Side-chain substitutions in a minibinder for a Streptomyces acyl carrier protein

The target is an acyl carrier protein from Streptomyces: MPDTGEVSGTVEEAWSEALGKGSSGEEDFFTLGGTSLSAVELMTRVESRLGIDFPVELLFSSRALSEIVDECERRHRDLLSRRGPTT

The starting design is a 75-residue minibinder: SLEAEFRALQLEAYRTYKAYFKASKGNLSEDFKKAYQEMQDLEIRVLKAGKVTEEDIKEAKEIIAELKKLLKKVQ

Predicted structure:
Amino acid sequence: MPDTGEVSGTVEEAWSEALGKGSSGEEDFFTLGGTSLSAVELMTRVESRLGIDFPVELLFSSRALSEIVDECERRHRDLLSRRGPTT
Amino acid sequence: SLEAEFRALQLEAYRTYKAYFKASKGNLSEDFKKAYQEMQDLEIRVLKAGKVTEEDIKEAKEIIAELKKLLKKVQ
Repeated sequence: MPDTGEVSGTVEEAWSEALGKGSSGEEDFFTLGGTSLSAVELMTRVESRLGIDFPVELLFSSRALSEIVDECERRHRDLLSRRGPTT
Repeated sequence: SLEAEFRALQLEAYRTYKAYFKASKGNLSEDFKKAYQEMQDLEIRVLKAGKVTEEDIKEAKEIIAELKKLLKKVQ
């Protein structure tokens, strides 16, 4: 559960920095004024901080911030599980 | 719609950027950076206008063609 807070915080901060403080999370990134350059900035921050592949398909598919966060959380959990526990 | 087509071109520009970044090992040429900035400038103009025109689609396609030309030089 601590990793969930880290992921959501990271993605939400990157979103806010790309779009400006006080930006809504209820519309898609581009409707809120995002551009392909700010998308690169968002992706770069998230990938460097979390080590995941950013779900760019969702970003361009009119998805809200919460959906992006959920997918980033899933990918981060998958990343952490790749070490595999002792069976 | 023109809006859906423009969104697809935005994604294509982004994918071309990622491919270039990977192929160049993060060393983006000034020409590539300039072309990508032109895409951002177009996106801002479209946002301020509140609509996408056929001229915007044509311009986006020309910018993407330049990005892809530059990508081929580093692959």

All structures here are computed models of target and binder together, so every binding outcome is a prediction rather than a measurement.

Trial 1 changes the binder's leucine 11 to histidine in helix 1 and glutamate 43 to leucine in helix 2. The starting design has no reliable placement on the target, so neither residue has known partners. Does this variant lose affinity?

Result: Yes, predicted affinity is lost. The placement stays uncertain, leaving no contacts to explain why.

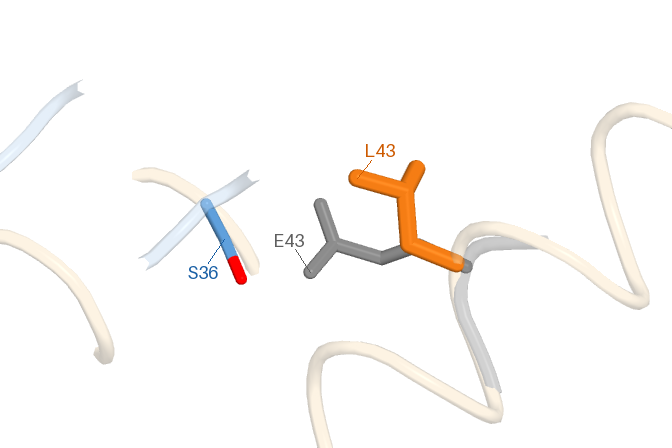
Glutamate 43 to leucine near the target's Ser36, with the old binder overlaid on the new pose; the old side chain is gray, the new one orange and target residues blue. Throughout, dashed lines are the polar contacts of just the one model drawn; only those that persist from model to model count as bonds in the text.

Trial 2 returns to the starting design and changes glutamine 10 to phenylalanine in helix 1. Does this substitution favor or disfavor binding?

Result: It is predicted to disfavor binding. The model still cannot place the binder reliably, and the cause is unclear.

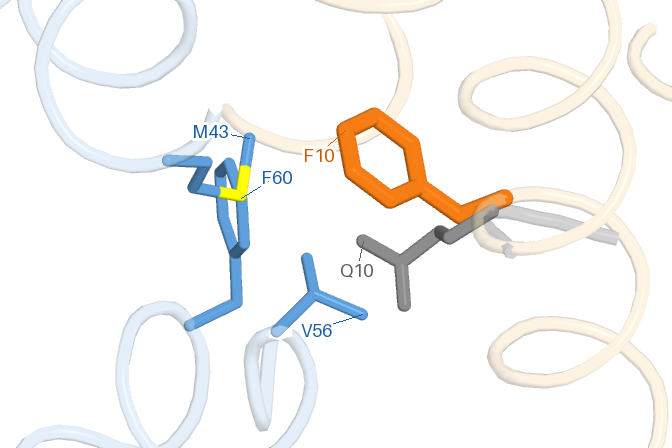
Glutamine 10 to phenylalanine near the target's Met43, Val56 and Phe60, with the old binder overlaid on the new pose.

Trial 3 changes arginine 7 to phenylalanine and glutamine 10 to tyrosine, both in the starting design's first helix. Does the binder bind more or less avidly?

Result: Less avidly, the prediction suggests. The two added rings yield no dependable pose to interpret, and the starting design stays.

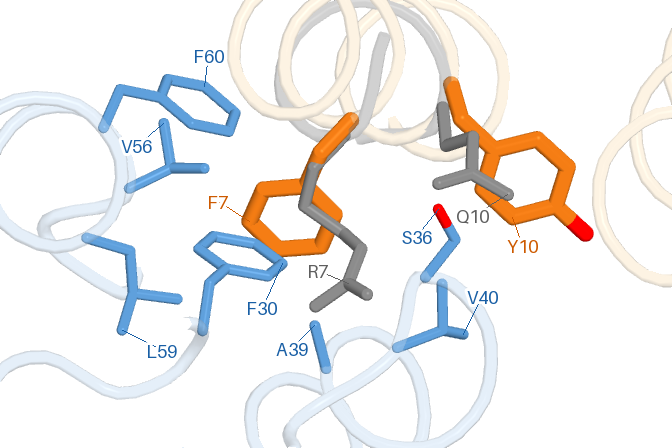
Arginine 7 to phenylalanine and glutamine 10 to tyrosine, overlaid in the new pose near the target's Phe30, Val40 and Phe60.

Trial 4 changes tyrosine 14 to alanine, further along helix 1, where the old contacts are likewise unknown. Does the variant lose affinity?

Result: No, it gains a great deal of predicted affinity. The binder now takes a definite pose, with Ala14 against the target's Phe60. Tyrosine was probably too bulky for the helix to settle, whereas a methyl group fits. This becomes the best design so far.

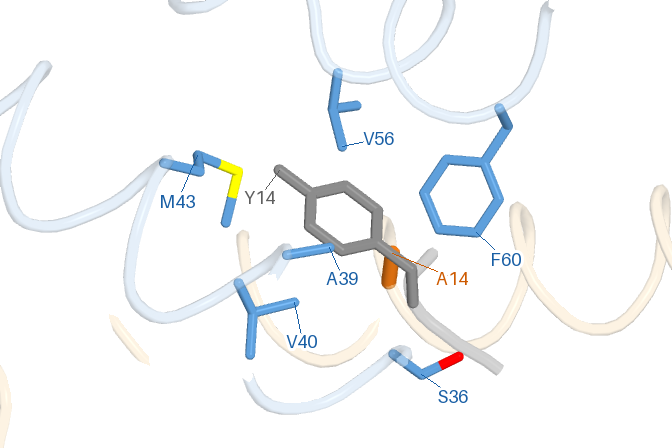
Tyrosine 14 to alanine among the target's Val40, Met43, Val56 and Phe60.

Trial 5 changes arginine 7 to methionine and leucine 11 to aspartate. In the best design so far, Arg7 rests on the target's Phe30 and Phe60 and hydrogen-bonds to the latter's backbone, while Leu11 covers the target's Val56, Glu57 and Phe60. Does the pair favor or disfavor binding?

Result: It strongly disfavors predicted binding, and the pose becomes uncertain. Aspartate would bring a negative charge to a greasy patch beside a glutamate, a plausible penalty, though either substitution could be responsible.

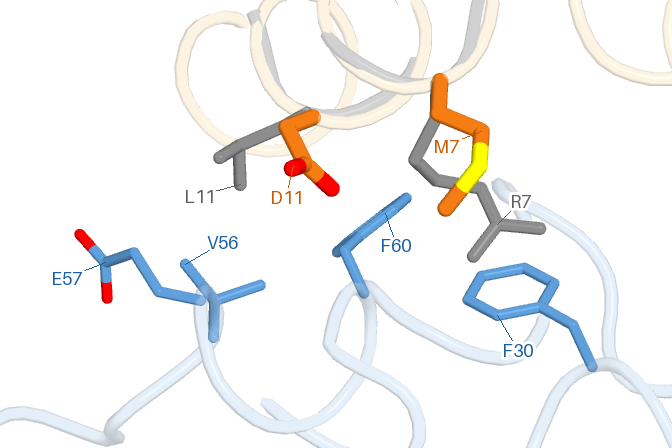
Leucine 11 to aspartate and arginine 7 to methionine, overlaid on the earlier pose near the target's Phe30, Val56, Glu57 and Phe60.

Trial 6 changes tyrosine 17 to lysine and phenylalanine 21 to methionine. These helix 1 rings lie against the target's Val40 and Thr44, respectively. Is binding more or less avid afterward?

Result: Far less avid, according to the model, which finds no trustworthy pose. Two flexible chains, one of them charged, may cover this target helix less well than two rings.

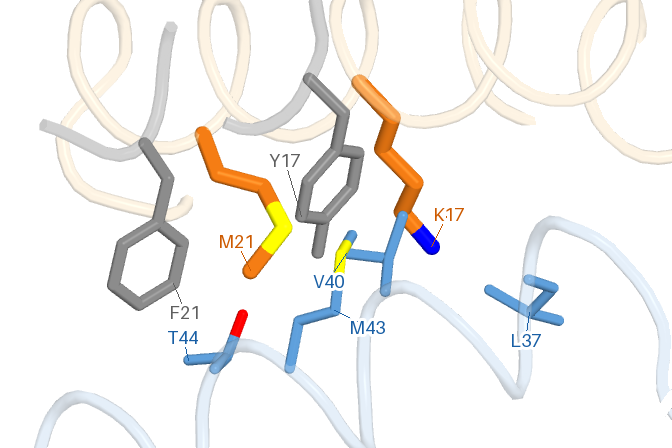
Tyrosine 17 to lysine and phenylalanine 21 to methionine near the target's Leu37, Val40, Met43 and Thr44.

Trial 7 changes alanine 14 to valine and arginine 15 to glutamate. Ala14 touches the target's Phe60, and Arg15 forms a salt bridge with the target's Glu57. Does this variant lose affinity?

Result: No, predicted affinity is roughly preserved. Val14 reaches the target's Ser36, Val40, Val56 and Phe60, while Glu15 has no steady partner and the binder's Leu11 slips off the target's Val56 and Glu57. The added packing may offset the losses. Neither substitution is carried forward.

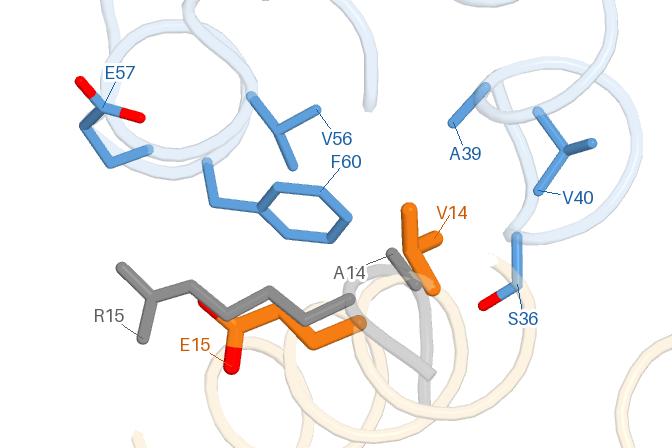
Alanine 14 to valine and arginine 15 to glutamate near the target's Val40, Val56, Glu57 and Phe60.

Trial 8 changes leucine 11 to valine and glutamate 43 to isoleucine. Leu11 sits on the target's Val56, Glu57 and Phe60, and Glu43 hydrogen-bonds to the side chain and backbone of the target's Ser36. Do these substitutions favor or disfavor binding?

Result: They strongly disfavor it in the prediction, and no clear pose remains. Valine has less reach than leucine, and isoleucine's side chain cannot form hydrogen bonds, so both may contribute.

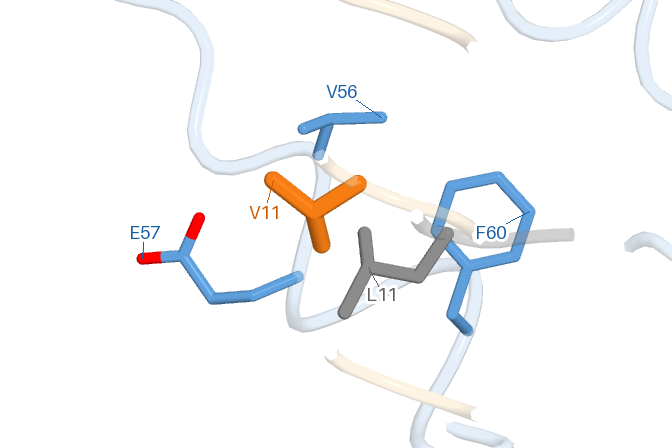
Leucine 11 to valine beside the target's Val56, Glu57 and Phe60.

Trial 9 changes glutamine 40 to lysine in helix 2. Gln40 hydrogen-bonds to the target's loop residue Thr35 and leans on both it and nearby Leu37. Does the binder bind more or less avidly?

Result: Less avidly, it seems from the model. Lys40 touches the same two residues but loses the hydrogen bond, suggesting that an amide suits this spot better. The binder's Lys18 also loses its contacts with the target's Met43 and Phe54.

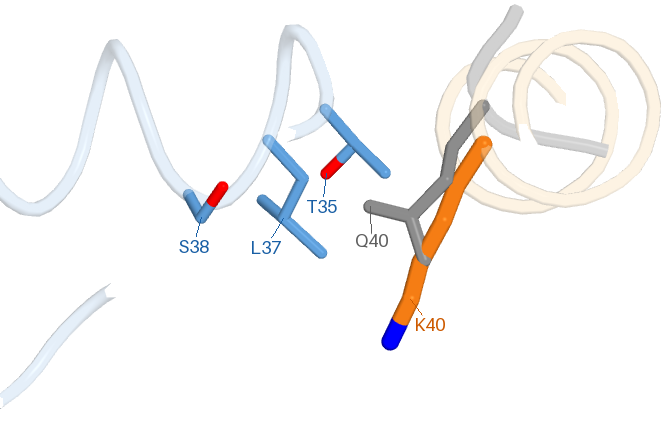
Glutamine 40 to lysine beside the target's Thr35, Leu37 and Ser38.

Trial 10 changes alanine 14 to arginine and glutamine 40 to methionine. Ala14 meets the target's Phe60, and Gln40 the target's Thr35 and Leu37. Does the variant lose affinity?

Result: Yes, computed affinity falls. The binder adopts a different pose, with Arg14 on the target's Val56 and Met40 on the target's Ser36, Ala39, Val40 and Phe60. Arginine may be too large for the earlier arrangement, and methionine gives up the amide's hydrogen bond.

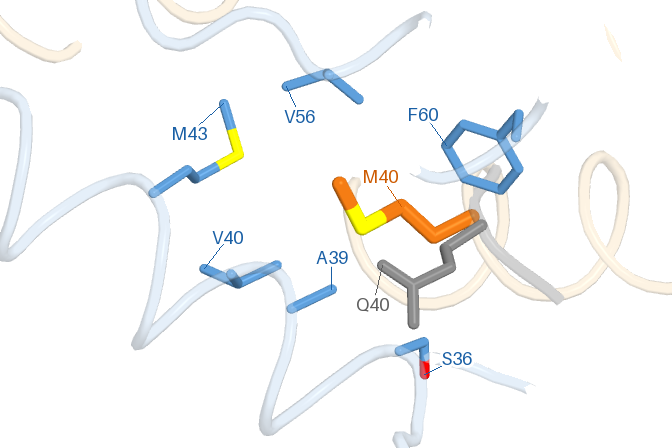
Glutamine 40 to methionine, overlaid in the new pose near the target's Ser36, Ala39, Val40 and Phe60.

Trial 11 changes arginine 7 to valine and alanine 14 to tryptophan. Both old residues touch the target's Phe60, and Arg7 also reaches its Phe30. Does this favor or disfavor binding?

Result: It heavily disfavors predicted binding, and the binder can no longer be placed with confidence. Tryptophan probably crowds the interface as tyrosine seemed to, although losing Arg7 may also matter.

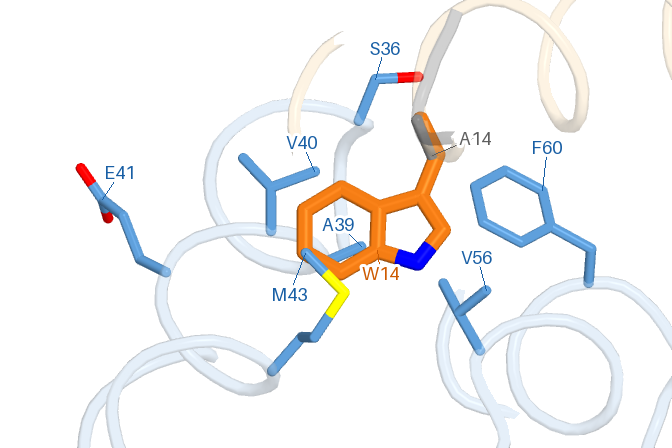
Alanine 14 to tryptophan, overlaid on the earlier pose near the target's Val40, Met43, Val56 and Phe60.

Trial 12 changes glutamine 40 to asparagine and leucine 47 to arginine, both in helix 2. Gln40 contacts the target's Thr35 and Leu37, while Leu47 has no consistent partner. Is binding more or less avid?

Result: Far more avid, the model predicts. Asn40 keeps the hydrogen bond to the target's Thr35 and adds one to its Leu37 backbone. Arg47 lies against the target's Gly33 and hydrogen-bonds to its Gly34 backbone, and the binder's Lys22 gains a salt bridge with the target's Asp53. Better polar pairing around the target's loop probably helps, though the credit cannot be divided. Both substitutions join the best design so far.

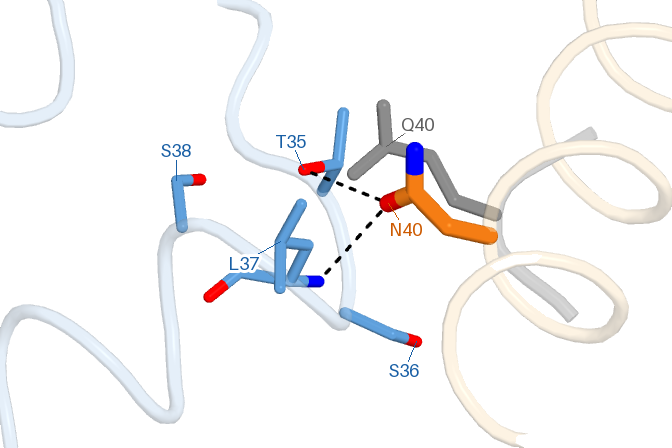
Glutamine 40 to asparagine beside the target's Thr35, Ser36, Leu37 and Ser38.

Trial 13 changes arginine 15 to glutamine and glutamate 43 to glutamine. Arg15 now only grazes the target's Glu57, while Glu43 touches the target's Thr35 and hydrogen-bonds to its Ser36. Does this variant lose affinity?

Result: No, it gains predicted affinity. Gln15 brushes the target's Val56, and Gln43 keeps only the backbone bond to Ser36. The binder's Asn40 also bonds to that backbone, and its Ile44 meets the target's Thr35. Tyr17 trades the target's Met43 for Thr44, and Arg7 leaves the target's Phe30. A subtle reseating may help, but the contacts offer no clear explanation. Both substitutions are carried forward.

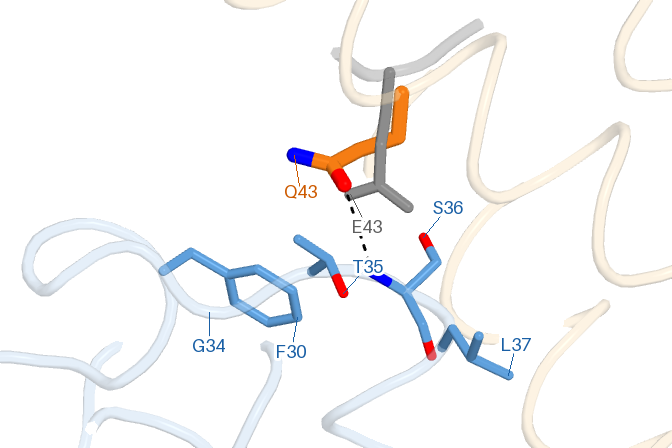
Glutamate 43 to glutamine near the target's Gly34, Thr35 and Ser36.

Trial 14 changes lysine 18 to tryptophan and arginine 47 to glutamine. From helix 1, Lys18 forms salt bridges with the target's Glu47 and Asp53, hydrogen-bonds to its Phe54 backbone and rests on its Met43. Arg47 bonds to the target's Gly34 backbone. Does the pair favor or disfavor binding?

Result: It strongly disfavors modeled binding. Trp18 lies on the target's Met43, Thr44 and Glu47 but makes none of lysine's polar bonds, the likeliest cost. Gln47 switches to the backbone of the target's Phe30.

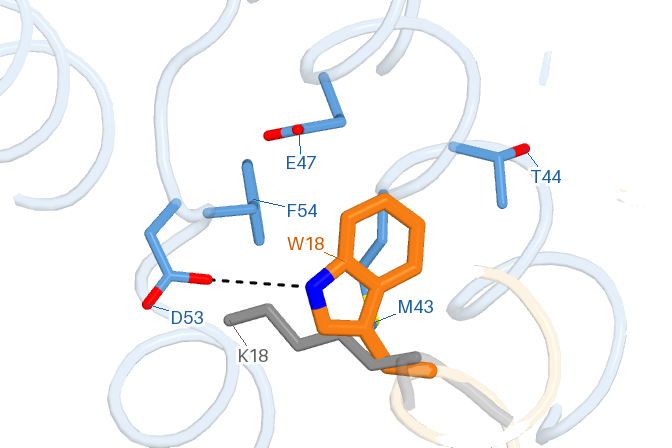
Lysine 18 to tryptophan among the target's Met43, Thr44, Glu47, Asp53 and Phe54.

Trial 15 changes tyrosine 36 to methionine in helix 2. Tyr36 covers the target's Ser36, Leu37 and Val40 and hydrogen-bonds to that serine's backbone. Does the binder bind more or less avidly?

Result: Much less avidly, by prediction. Met36 just skims the target's Leu37, and the binder's Tyr17 and Phe21 both leave the target's Thr44. The ring seems to provide a broad support that methionine cannot.

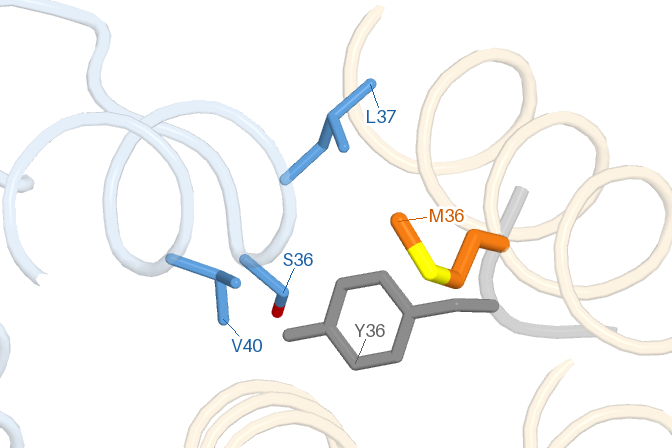
Tyrosine 36 to methionine beside the target's Ser36, Leu37 and Val40.

Trial 16 changes only lysine 18 to valine, replacing the side chain that engages the target's Met43, Glu47, Asp53 and Phe54. Does the variant lose affinity?

Result: Yes, predicted affinity drops sharply. Val18 makes only faint contact with the target's Met43 and Glu47. This isolates the importance of Lys18 and suggests that the acidic patch needs its reach and positive charge.

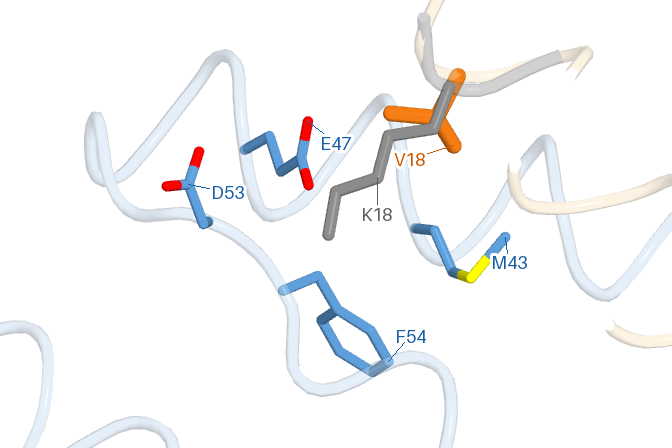
Lysine 18 to valine near the target's Met43, Glu47, Asp53 and Phe54.

Trial 17 changes arginine 7 to lysine and arginine 47 to proline. Arg7 rests on the target's Phe60, and Arg47 bonds to the target's Gly34 backbone. Do the substitutions favor or disfavor binding?

Result: They do neither in the prediction, and are not kept. Lys7 lightly touches the target's Phe60 and Ser62, while Pro47 makes no lasting contact. Both arginine contacts therefore look dispensable in this design.

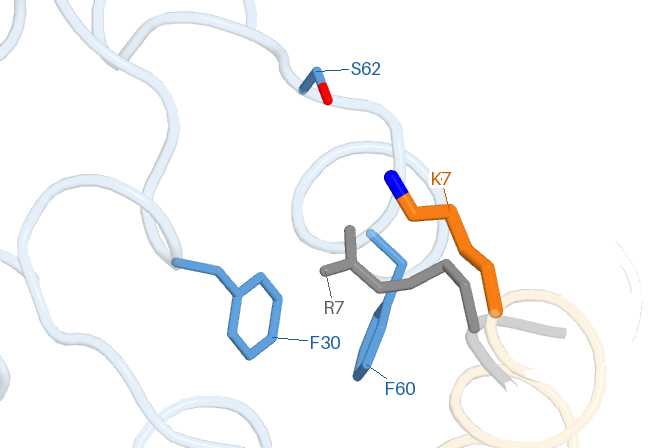
Arginine 7 to lysine near the target's Phe30, Phe60 and Ser62.

Trial 18 changes glutamine 43 to leucine and arginine 47 to histidine. The old residues hydrogen-bond to the target's backbone at Ser36 and Gly34, respectively. Is binding more or less avid?

Result: Far less avid, the model suggests. Leu43 touches the target's Phe30, Thr35 and Ser36 without a hydrogen bond, His47 finds no stable partner, and the binder's Ile44 leaves Thr35. Since proline was tolerated at position 47, suspicion falls on leucine covering a polar backbone it cannot bond to.

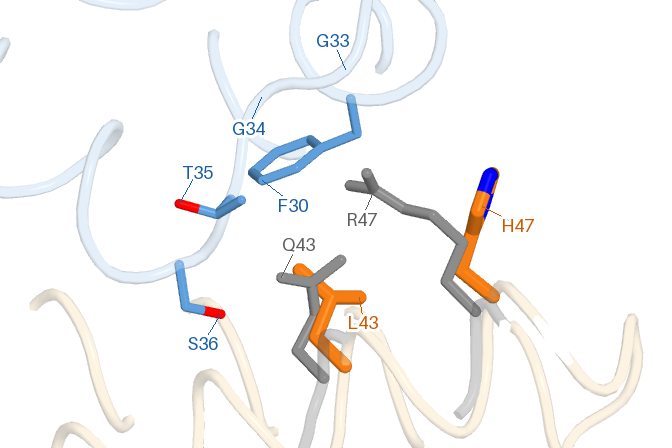
Glutamine 43 to leucine and arginine 47 to histidine near the target's Phe30, Gly34, Thr35 and Ser36.

Trial 19 changes phenylalanine 21 to glutamine and tyrosine 36 to phenylalanine. Phe21 touches the target's Thr44, and Tyr36 spans the target's Ser36, Leu37 and Val40, bonding to the serine's backbone. Does this variant lose affinity?

Result: No, predicted affinity is about the same. Gln21 keeps the Thr44 contact and adds a hydrogen bond, while Phe36 retains tyrosine's packing without its bond. The ring at position 36 probably matters more than the hydroxyl, though Gln21 could be compensating. Neither substitution is kept.

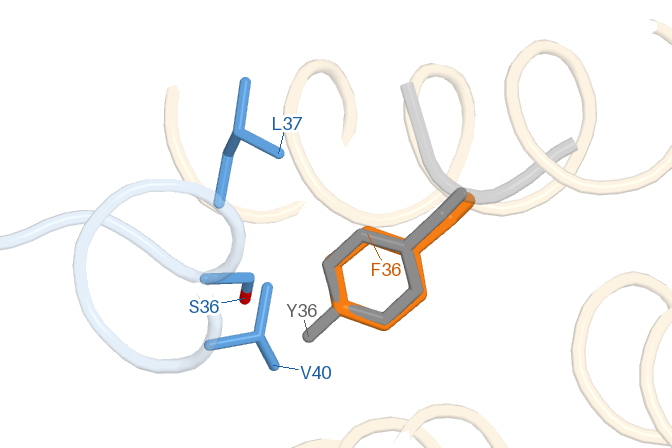
Tyrosine 36 to phenylalanine beside the target's Ser36, Leu37 and Val40.

The best design overall comes from trial 13. It combines tyrosine 14 to alanine, arginine 15 to glutamine, glutamine 40 to asparagine, glutamate 43 to glutamine and leucine 47 to arginine. Its interface is confidently modeled, and it is predicted to bind far better than the start.

Its sequence is: SLEAEFRALQLEAAQTYKAYFKASKGNLSEDFKKAYQEMNDLQIRVRKAGKVTEEDIKEAKEIIAELKKLLKKVQ

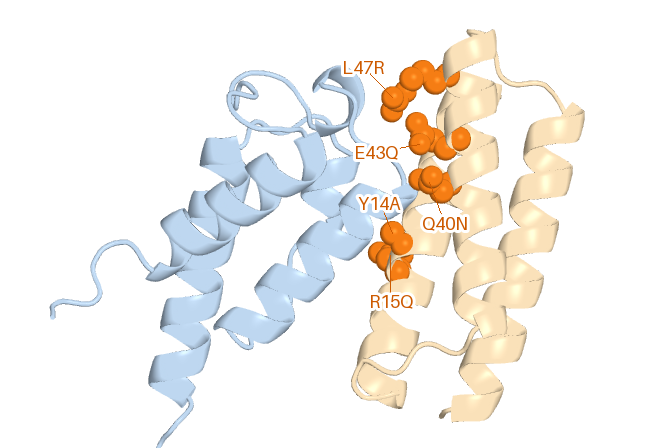
The whole final complex, with the target pale blue, the binder pale orange and side chains that differ from the start as orange spheres.

Against this target, the predictions favor a first helix that fits closely over the target's Val56 and Phe60, using Leu11 and a small residue at position 14. Alanine serves there and valine appears tolerable, while variants with tyrosine, arginine or tryptophan fare worse. Further along, they favor Lys18 reaching the target's acidic Glu47 and Asp53, with Tyr17 and Phe21 over the target's Val40 and Thr44, although glutamine may serve at position 21.

On the second helix, the predictions favor an aromatic ring at position 36 and hydrogen-bonding side chains at 40 and 43, where asparagine and glutamine meet the target's Thr35, Ser36 and Leu37. Binder positions 7, 15 and 47 look more forgiving. The things to avoid are bulk at 14, loss of the lysine at 18 or the ring at 36, and, on the weaker evidence of paired substitutions, shorter or polar residues at 11 and greasy ones at 40 and 43.